The binder covers a largely helical surface of the ribosomal processing cysteine protease Prp from Furfurilactobacillus, where aliphatic side chains and threonines lie among a few aromatic and charged residues. The starting design is a helical minibinder of 84 residues.

Target sequence: MIKVDISRNAKRQPVRFVMTGHAGAGDYGEDIVCAAASVLAITTVNALDEIAGVHPTISSDDDNGGFLEVVINDRNQAAETILATFILGMTQVAQKYTQFVTISDGHIN

Starting binder: SEEAEVIEGFARNLYENLEPLLELVENAEGVSGESFKVPYEILDIEYNVFKRLKERLEGEGDLDYLDKVLDILKKIMKKLEEKS

Predicted starting complex, target first:
Amino acid sequence: MIKVDISRNAKRQPVRFVMTGHAGAGDYGEDIVCAAASVLAITTVNALDEIAGVHPTISSDDDNGGFLEVVINDRNQAAETILATFILGMTQVAQKYTQFVTISDGHIN
Amino acid sequence: SEEAEVIEGFARNLYENLEPLLELVENAEGVSGESFKVPYEILDIEYNVFKRLKERLEGEGDLDYLDKVLDILKKIMKKLEEKS
């Protein structure tokens, strides 16, 4: 199962997202499911850096079930557009495939 | 518009990340058709997200990479269907 956790500030702007979970090693179909679901997260990290120029703090670990943490330290309108696109895509995937992807949004604390 | 330019840049990056996914699918050896249904449907949801973004942004600039994203998603989905 892939889990996505979105943290927002008091203005409801995304300031952090965490993606955890991994298809088991050697599970053939799960690698494709994992890649299909995670391509948006990978693209978002790249776009925040390359297009928005906001250089998020990234922590990742592919061991122990996969882990990606992205902290947005600086903001501009391009970053907001990129993050909104990510959240839109992941929210719709999670709404249809609750056994494969879950999302928690608005997690301040 | 600024939004259209940002989305085109995102689409270029997404296209480049979808190319390895196409290769993964092309090289996948047969499992039951049920194993490929879930990734097919996930990609279909993503396709419709970007299709709606394209429709909202029509007339606001070139959307060449957004079109490329829609095309490669359909290509990956067709490959998954063929392996089902």

The binder's first helix runs across the target from Thr81 and Ile82, past Thr43 and Val39, to Ile32. Its second helix covers target Val33, Ala36 and Leu40 and the stretch from Thr85 to Phe100. All structures, outcomes and effects on binding here are inferred by computation, not observed in experiments. Each trial makes replacements in the incumbent, the best design so far, and is ranked against it.

## Trial 1: Ser35

With threonine in place of Ser35, the design ranks lower, and serine stays. This second-helix serine has no lasting contact with the target, whereas threonine rests against target Gly29. The added contact does not explain the drop, though a side chain branched at its beta carbon may suit this helical position less well.

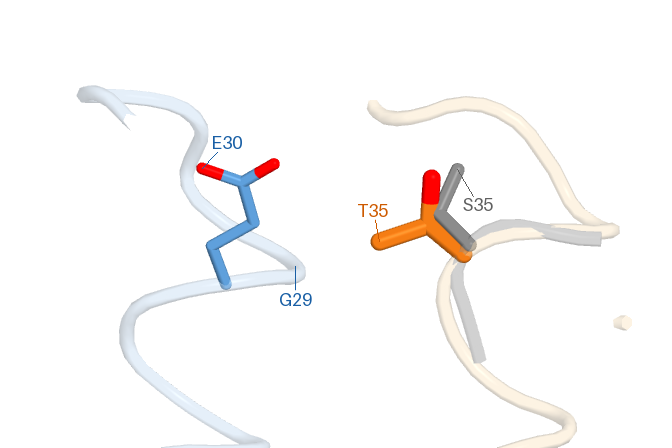
Threonine (orange) in place of binder Ser35 (gray), with target Gly29 and Glu30 in blue. In every panel, a dashed line is a polar contact in that particular model; the description keeps to bonds found in a majority of the models.

## Trial 2: Leu24 and Glu29

Methionine in place of Leu24 and lysine in place of Glu29 together rank higher, and both are carried forward. The longer, more flexible methionine keeps leucine's contact with target Ile32 and also reaches Asp31. In the binder's loop, lysine gives up the glutamate's faint contact with target Tyr28. Methionine's reach could account for the gain, but neither replacement is tested alone.

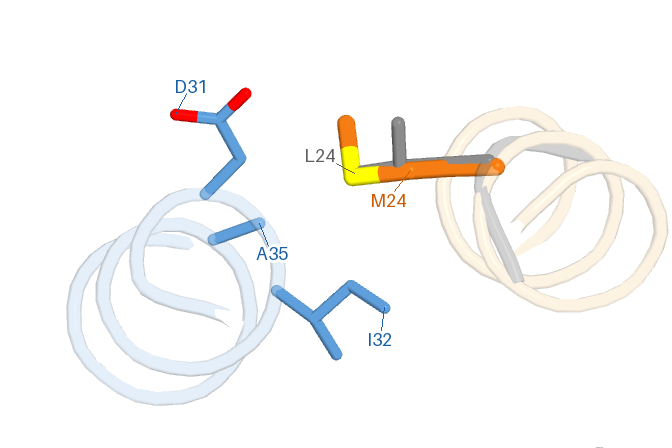
Methionine in place of binder Leu24, with target Asp31, Ile32 and Ala35.

## Trial 3: Val38 and Ile45

Asparagine in place of Val38, combined with valine in place of Ile45, ranks higher and gives a new incumbent. Val38 lies against target Val33, Tyr97 and Phe100; asparagine keeps only Tyr97, but forms a hydrogen bond to it. The smaller Val45 lets go of Tyr97 while still meeting target Gln92, Val93 and Lys96, and binder Leu21 gains contact with target Ala36. The hydrogen bond or a subtle reseating of the helices may outweigh the lost packing.

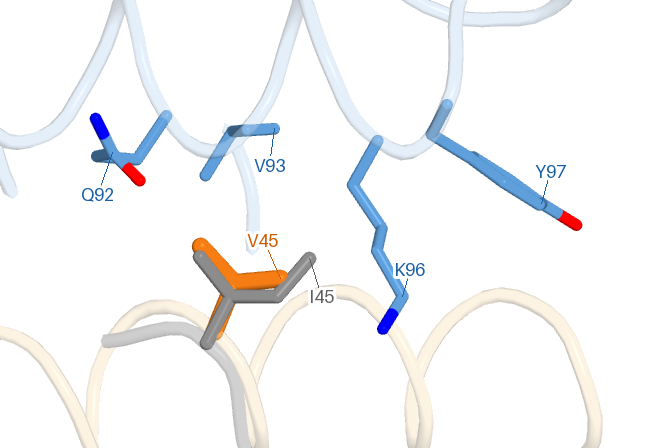
Valine in place of binder Ile45, with target Gln92, Val93, Lys96 and Tyr97.

## Trial 4: Tyr65

The design with asparagine in place of Tyr65 ranks higher, so the replacement is kept. The position is on the third helix, where neither side chain has a steady hold on the target. Interface contacts leave this result unexplained.

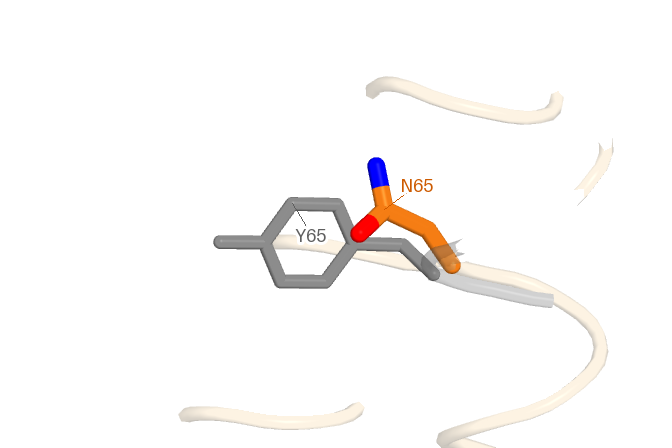
Asparagine in place of binder Tyr65, with no target residue near enough to draw.

## Trial 5: Phe10

Asparagine in place of Phe10 ranks far lower and is dropped. From the first helix, the phenylalanine ring sits against target Thr43, Thr44, Ile82 and Thr85. Asparagine only grazes this region, and binder Leu14 and Ile42 lose target Leu40 and Ala36, respectively. New contacts from binder Asn17 to target Val39 and binder Phe36 to target Tyr28 do not compensate. A small polar amide probably cannot cover the nonpolar surface that the ring buries.

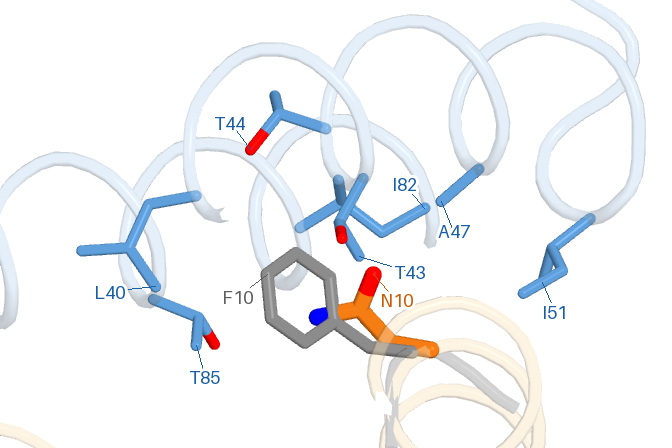
Asparagine in place of binder Phe10, with target residues including Thr43, Thr44, Ile82 and Thr85.

## Trial 6: Leu14 and Leu21

Putting valine in place of Leu14 and isoleucine in place of Leu21 sends the design far lower in rank, and both leucines stay. In the incumbent, Leu14 meets target Val39, Leu40 and Thr43, while Leu21 meets target Ala36. The variant cannot be placed reliably on the target. Two beta-branched residues may disturb the first helix's fit, but their effects are not separated here.

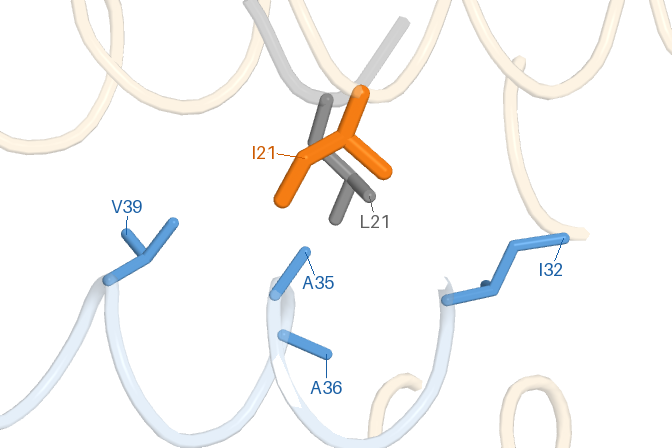
Isoleucine in place of binder Leu21, with target Ile32, Ala35, Ala36 and Val39.

## Trial 7: Glu3 and Leu80

Tyrosine in place of Glu3, with methionine in place of Leu80, ranks far lower; neither is kept. Tyrosine leans on target Thr81, which glutamate only brushes, and position 80 remains at the fringe of target Ile32. Binder Met24 and Ala28 pick up contacts with target Tyr28, while binder Phe10 loses target Thr44. That loss might signal a less well seated ring, but the contacts do not clearly explain so large a fall.

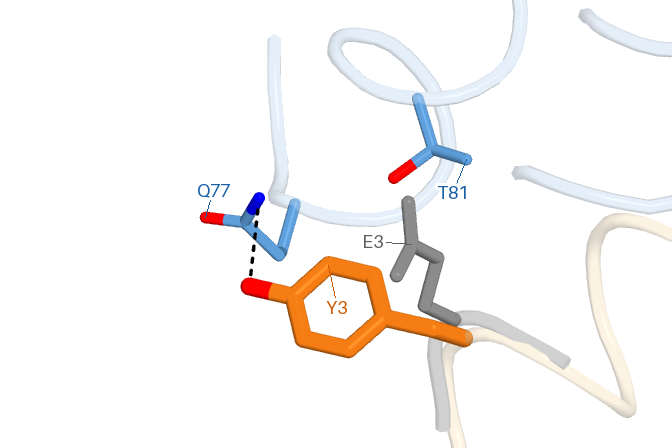
Tyrosine in place of binder Glu3, with target Gln77 and Thr81.

## Trial 8: Phe10

With alanine in place of Phe10, the design ranks far lower and is set aside. The ring that covers target Thr43, Thr44, Ile82 and Thr85 is gone, and no dependable binding arrangement emerges. Since alanine is nonpolar and favors helices, this result and the asparagine trial together suggest that the site needs bulk.

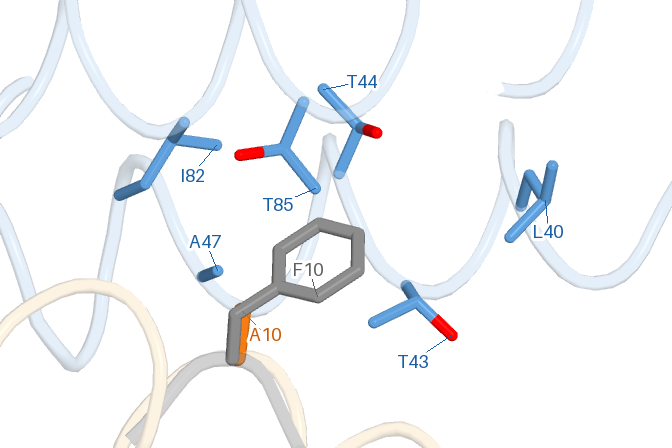
Alanine in place of binder Phe10, laid onto the incumbent's pose, with target residues including Thr43, Thr44, Ile82 and Thr85.

## Trial 9: Glu41

Valine in place of Glu41 ranks lower, leaving the incumbent unchanged. This second-helix glutamate lies against target Tyr97 and shares a backbone hydrogen bond with it. Valine loses both interactions and merely skims target Lys96, probably because it is too short to reach the tyrosine.

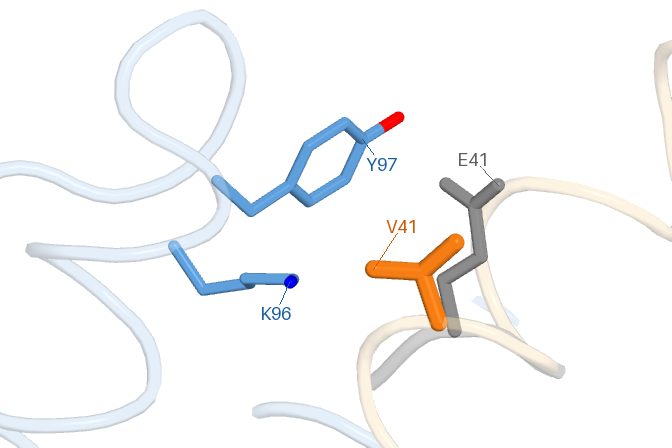
Valine in place of binder Glu41, with target Lys96 and Tyr97.

## Trial 10: Leu14 and Glu41

A design carrying valine in place of Leu14 and phenylalanine in place of Glu41 ranks far lower and is discarded. Its position on the target is uncertain, so there is nothing to compare with Leu14's contacts around target Leu40 or Glu41's with target Tyr97. Val14 is also present in trial 6, which casts suspicion on it, although each time it comes with another replacement.

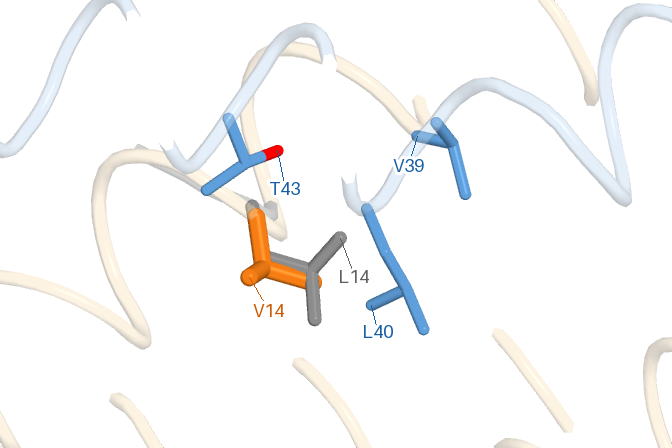
Valine in place of binder Leu14, laid onto the incumbent's pose, with target Val39, Leu40 and Thr43.

## Trial 11: Ile42

Proline in place of the binder's Ile42 ranks far lower, so isoleucine remains. It fits against target Ala36, Ala37 and Val93, bridging two helices, whereas the proline variant yields no trustworthy complex. Proline removes much of that side chain's reach and lacks the backbone amide hydrogen that a helix uses, so lost packing and a distorted second helix are both plausible causes.

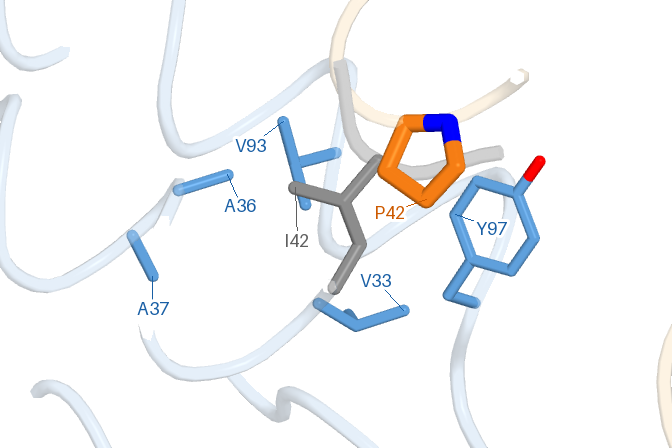
Proline in place of binder Ile42, with target Val33, Ala36, Ala37, Val93 and Tyr97.

## Trial 12: Asn13 and Glu41

With valine in place of Asn13 and leucine in place of Glu41, the design ranks higher and becomes the incumbent. Valine settles against target Thr43, Asn46 and Ile51, which asparagine scarcely reaches. Leucine stays on target Tyr97 without the hydrogen bond; set beside trial 9, this suggests that reach matters more than charge at position 41.

Elsewhere, binder Arg12 forms a salt bridge with target Glu50, although binder Glu16 also nears that like charge, and binder Met24 gains a backbone hydrogen bond to target Tyr28. The credit belongs to the two replacements jointly.

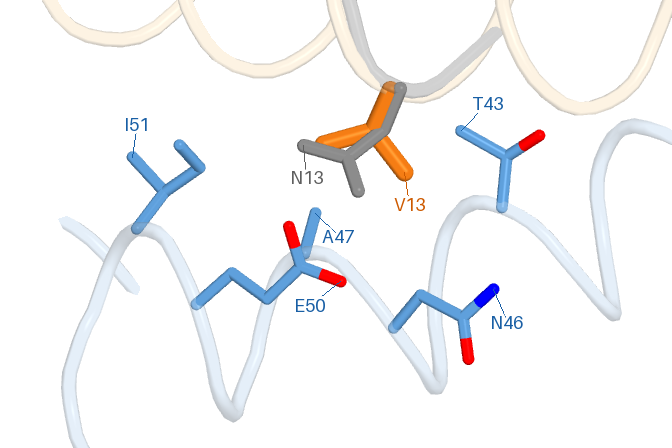
Valine in place of binder Asn13, with target Thr43, Asn46, Ala47, Glu50 and Ile51.

## Trial 13: Pro39

Alanine in place of Pro39 ranks higher and is carried forward. Proline touches target Ile32 and Val33, while alanine touches only Val33, and binder Phe36 also leaves Ile32. In exchange, binder Val31 and Ser35 reach target Gly29, and binder Asn38 reaches target Val33. Removing proline may let this part of the second helix relax into a better fit.

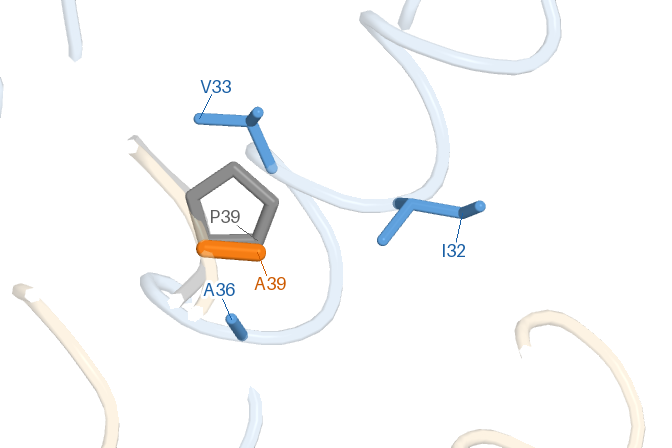
Alanine in place of binder Pro39, with target Ile32, Val33 and Ala36.

## Trial 14: Leu14

The design ranks lower with isoleucine in place of Leu14, and leucine is retained. Isoleucine keeps target Thr43 but loses Val39 and Leu40. Binder Asn17's hydrogen bond to Thr43 also goes, as do the contacts of binder Leu21 and Ala39 with target Ala36 and Val33. The two side chains are isomers, so shape is the likely cause, and a poor fit for beta branching would agree with both Val14 variants.

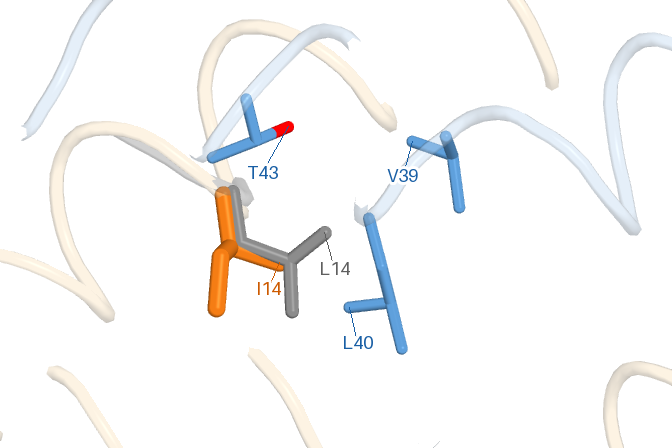
Isoleucine in place of binder Leu14, with target Val39, Leu40 and Thr43.

## Trial 15: Asn17 and Leu18

Phenylalanine in place of Asn17 and valine in place of Leu18 leave the rank about level and are not adopted. The ring trades asparagine's hydrogen bond to target Thr43 for packing against target Ile42, Thr43 and Asn46. Valine keeps leucine's contact with target Val39, and binder Val13 adds target Ala47. The extra packing may roughly offset the lost bond.

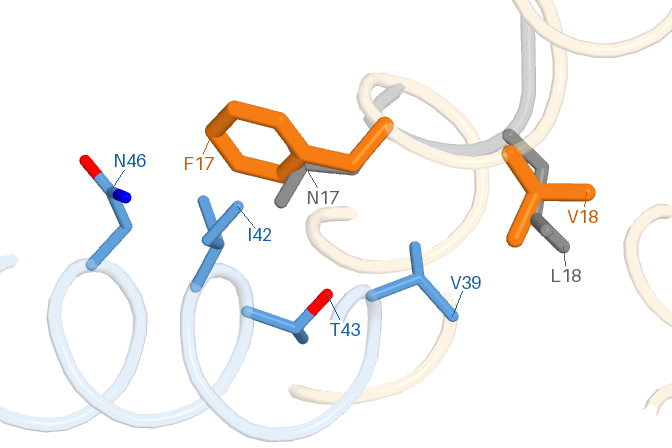
Phenylalanine in place of binder Asn17 and valine in place of Leu18, with target Val39, Ile42, Thr43 and Asn46.

## Trial 16: Lys29 and Leu80

With glutamate in place of Lys29 and alanine in place of Leu80, the design ranks about the same, and the incumbent stands. Neither residue at position 29 engages the target steadily, and alanine removes only a marginal contact with target Ile32. Binder Met24 gains target Ala35 as binder Ala39 loses target Val33. Both replaced positions appear peripheral.

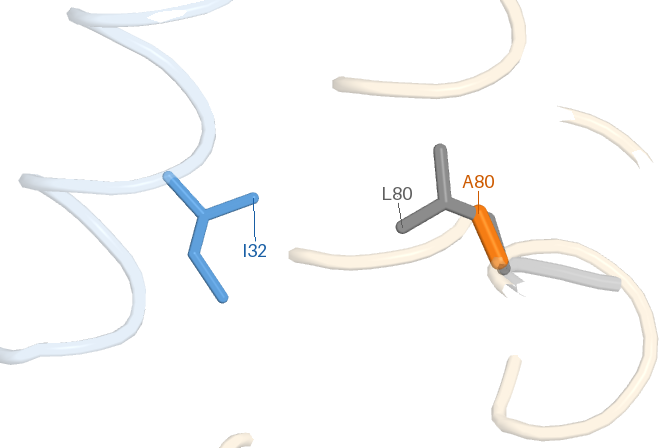
Alanine in place of binder Leu80, with target Ile32.

## The resulting design and what the target favors

The best design overall is the incumbent from trial 13, which ranks far higher than the start and has a confidently predicted interface. It carries Val13, Met24, Lys29, Asn38, Ala39, Leu41, Val45 and Asn65.

Final binder: SEEAEVIEGFARVLYENLEPLLEMVENAKGVSGESFKNAYLILDVEYNVFKRLKERLEGEGDLDNLDKVLDILKKIMKKLEEKS

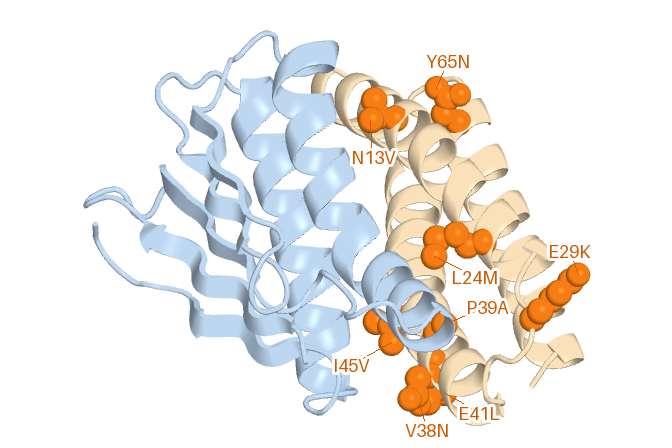
The final complex, with the target pale blue, the binder pale orange and side chains that differ from the start as orange spheres.

On the binder's first helix, the predictions favor a bulky nonpolar ring at position 10, against target Thr43, Thr44, Ile82 and Thr85, and leucine at 14, against target Val39, Leu40 and Thr43. Valine at 13 and methionine at 24 extend this face, though each is supported only as part of a pair. Positions 17 and 18 appear more tolerant.

On the second helix, they favor isoleucine at 42, between target Ala36 and Val93, alanine over proline at 39, and a side chain at 41, such as leucine, long enough to meet target Tyr97. Asn38 and Val45 are favored together, although Asn38's hydrogen bond is absent from the final model.

The predictions argue against shrinking Phe10, introducing proline at 42, and using beta-branched residues at 14, 35 or 41. Added contacts at the edges do not by themselves raise the rank; predicted binding is best served by keeping the central nonpolar side chains well seated.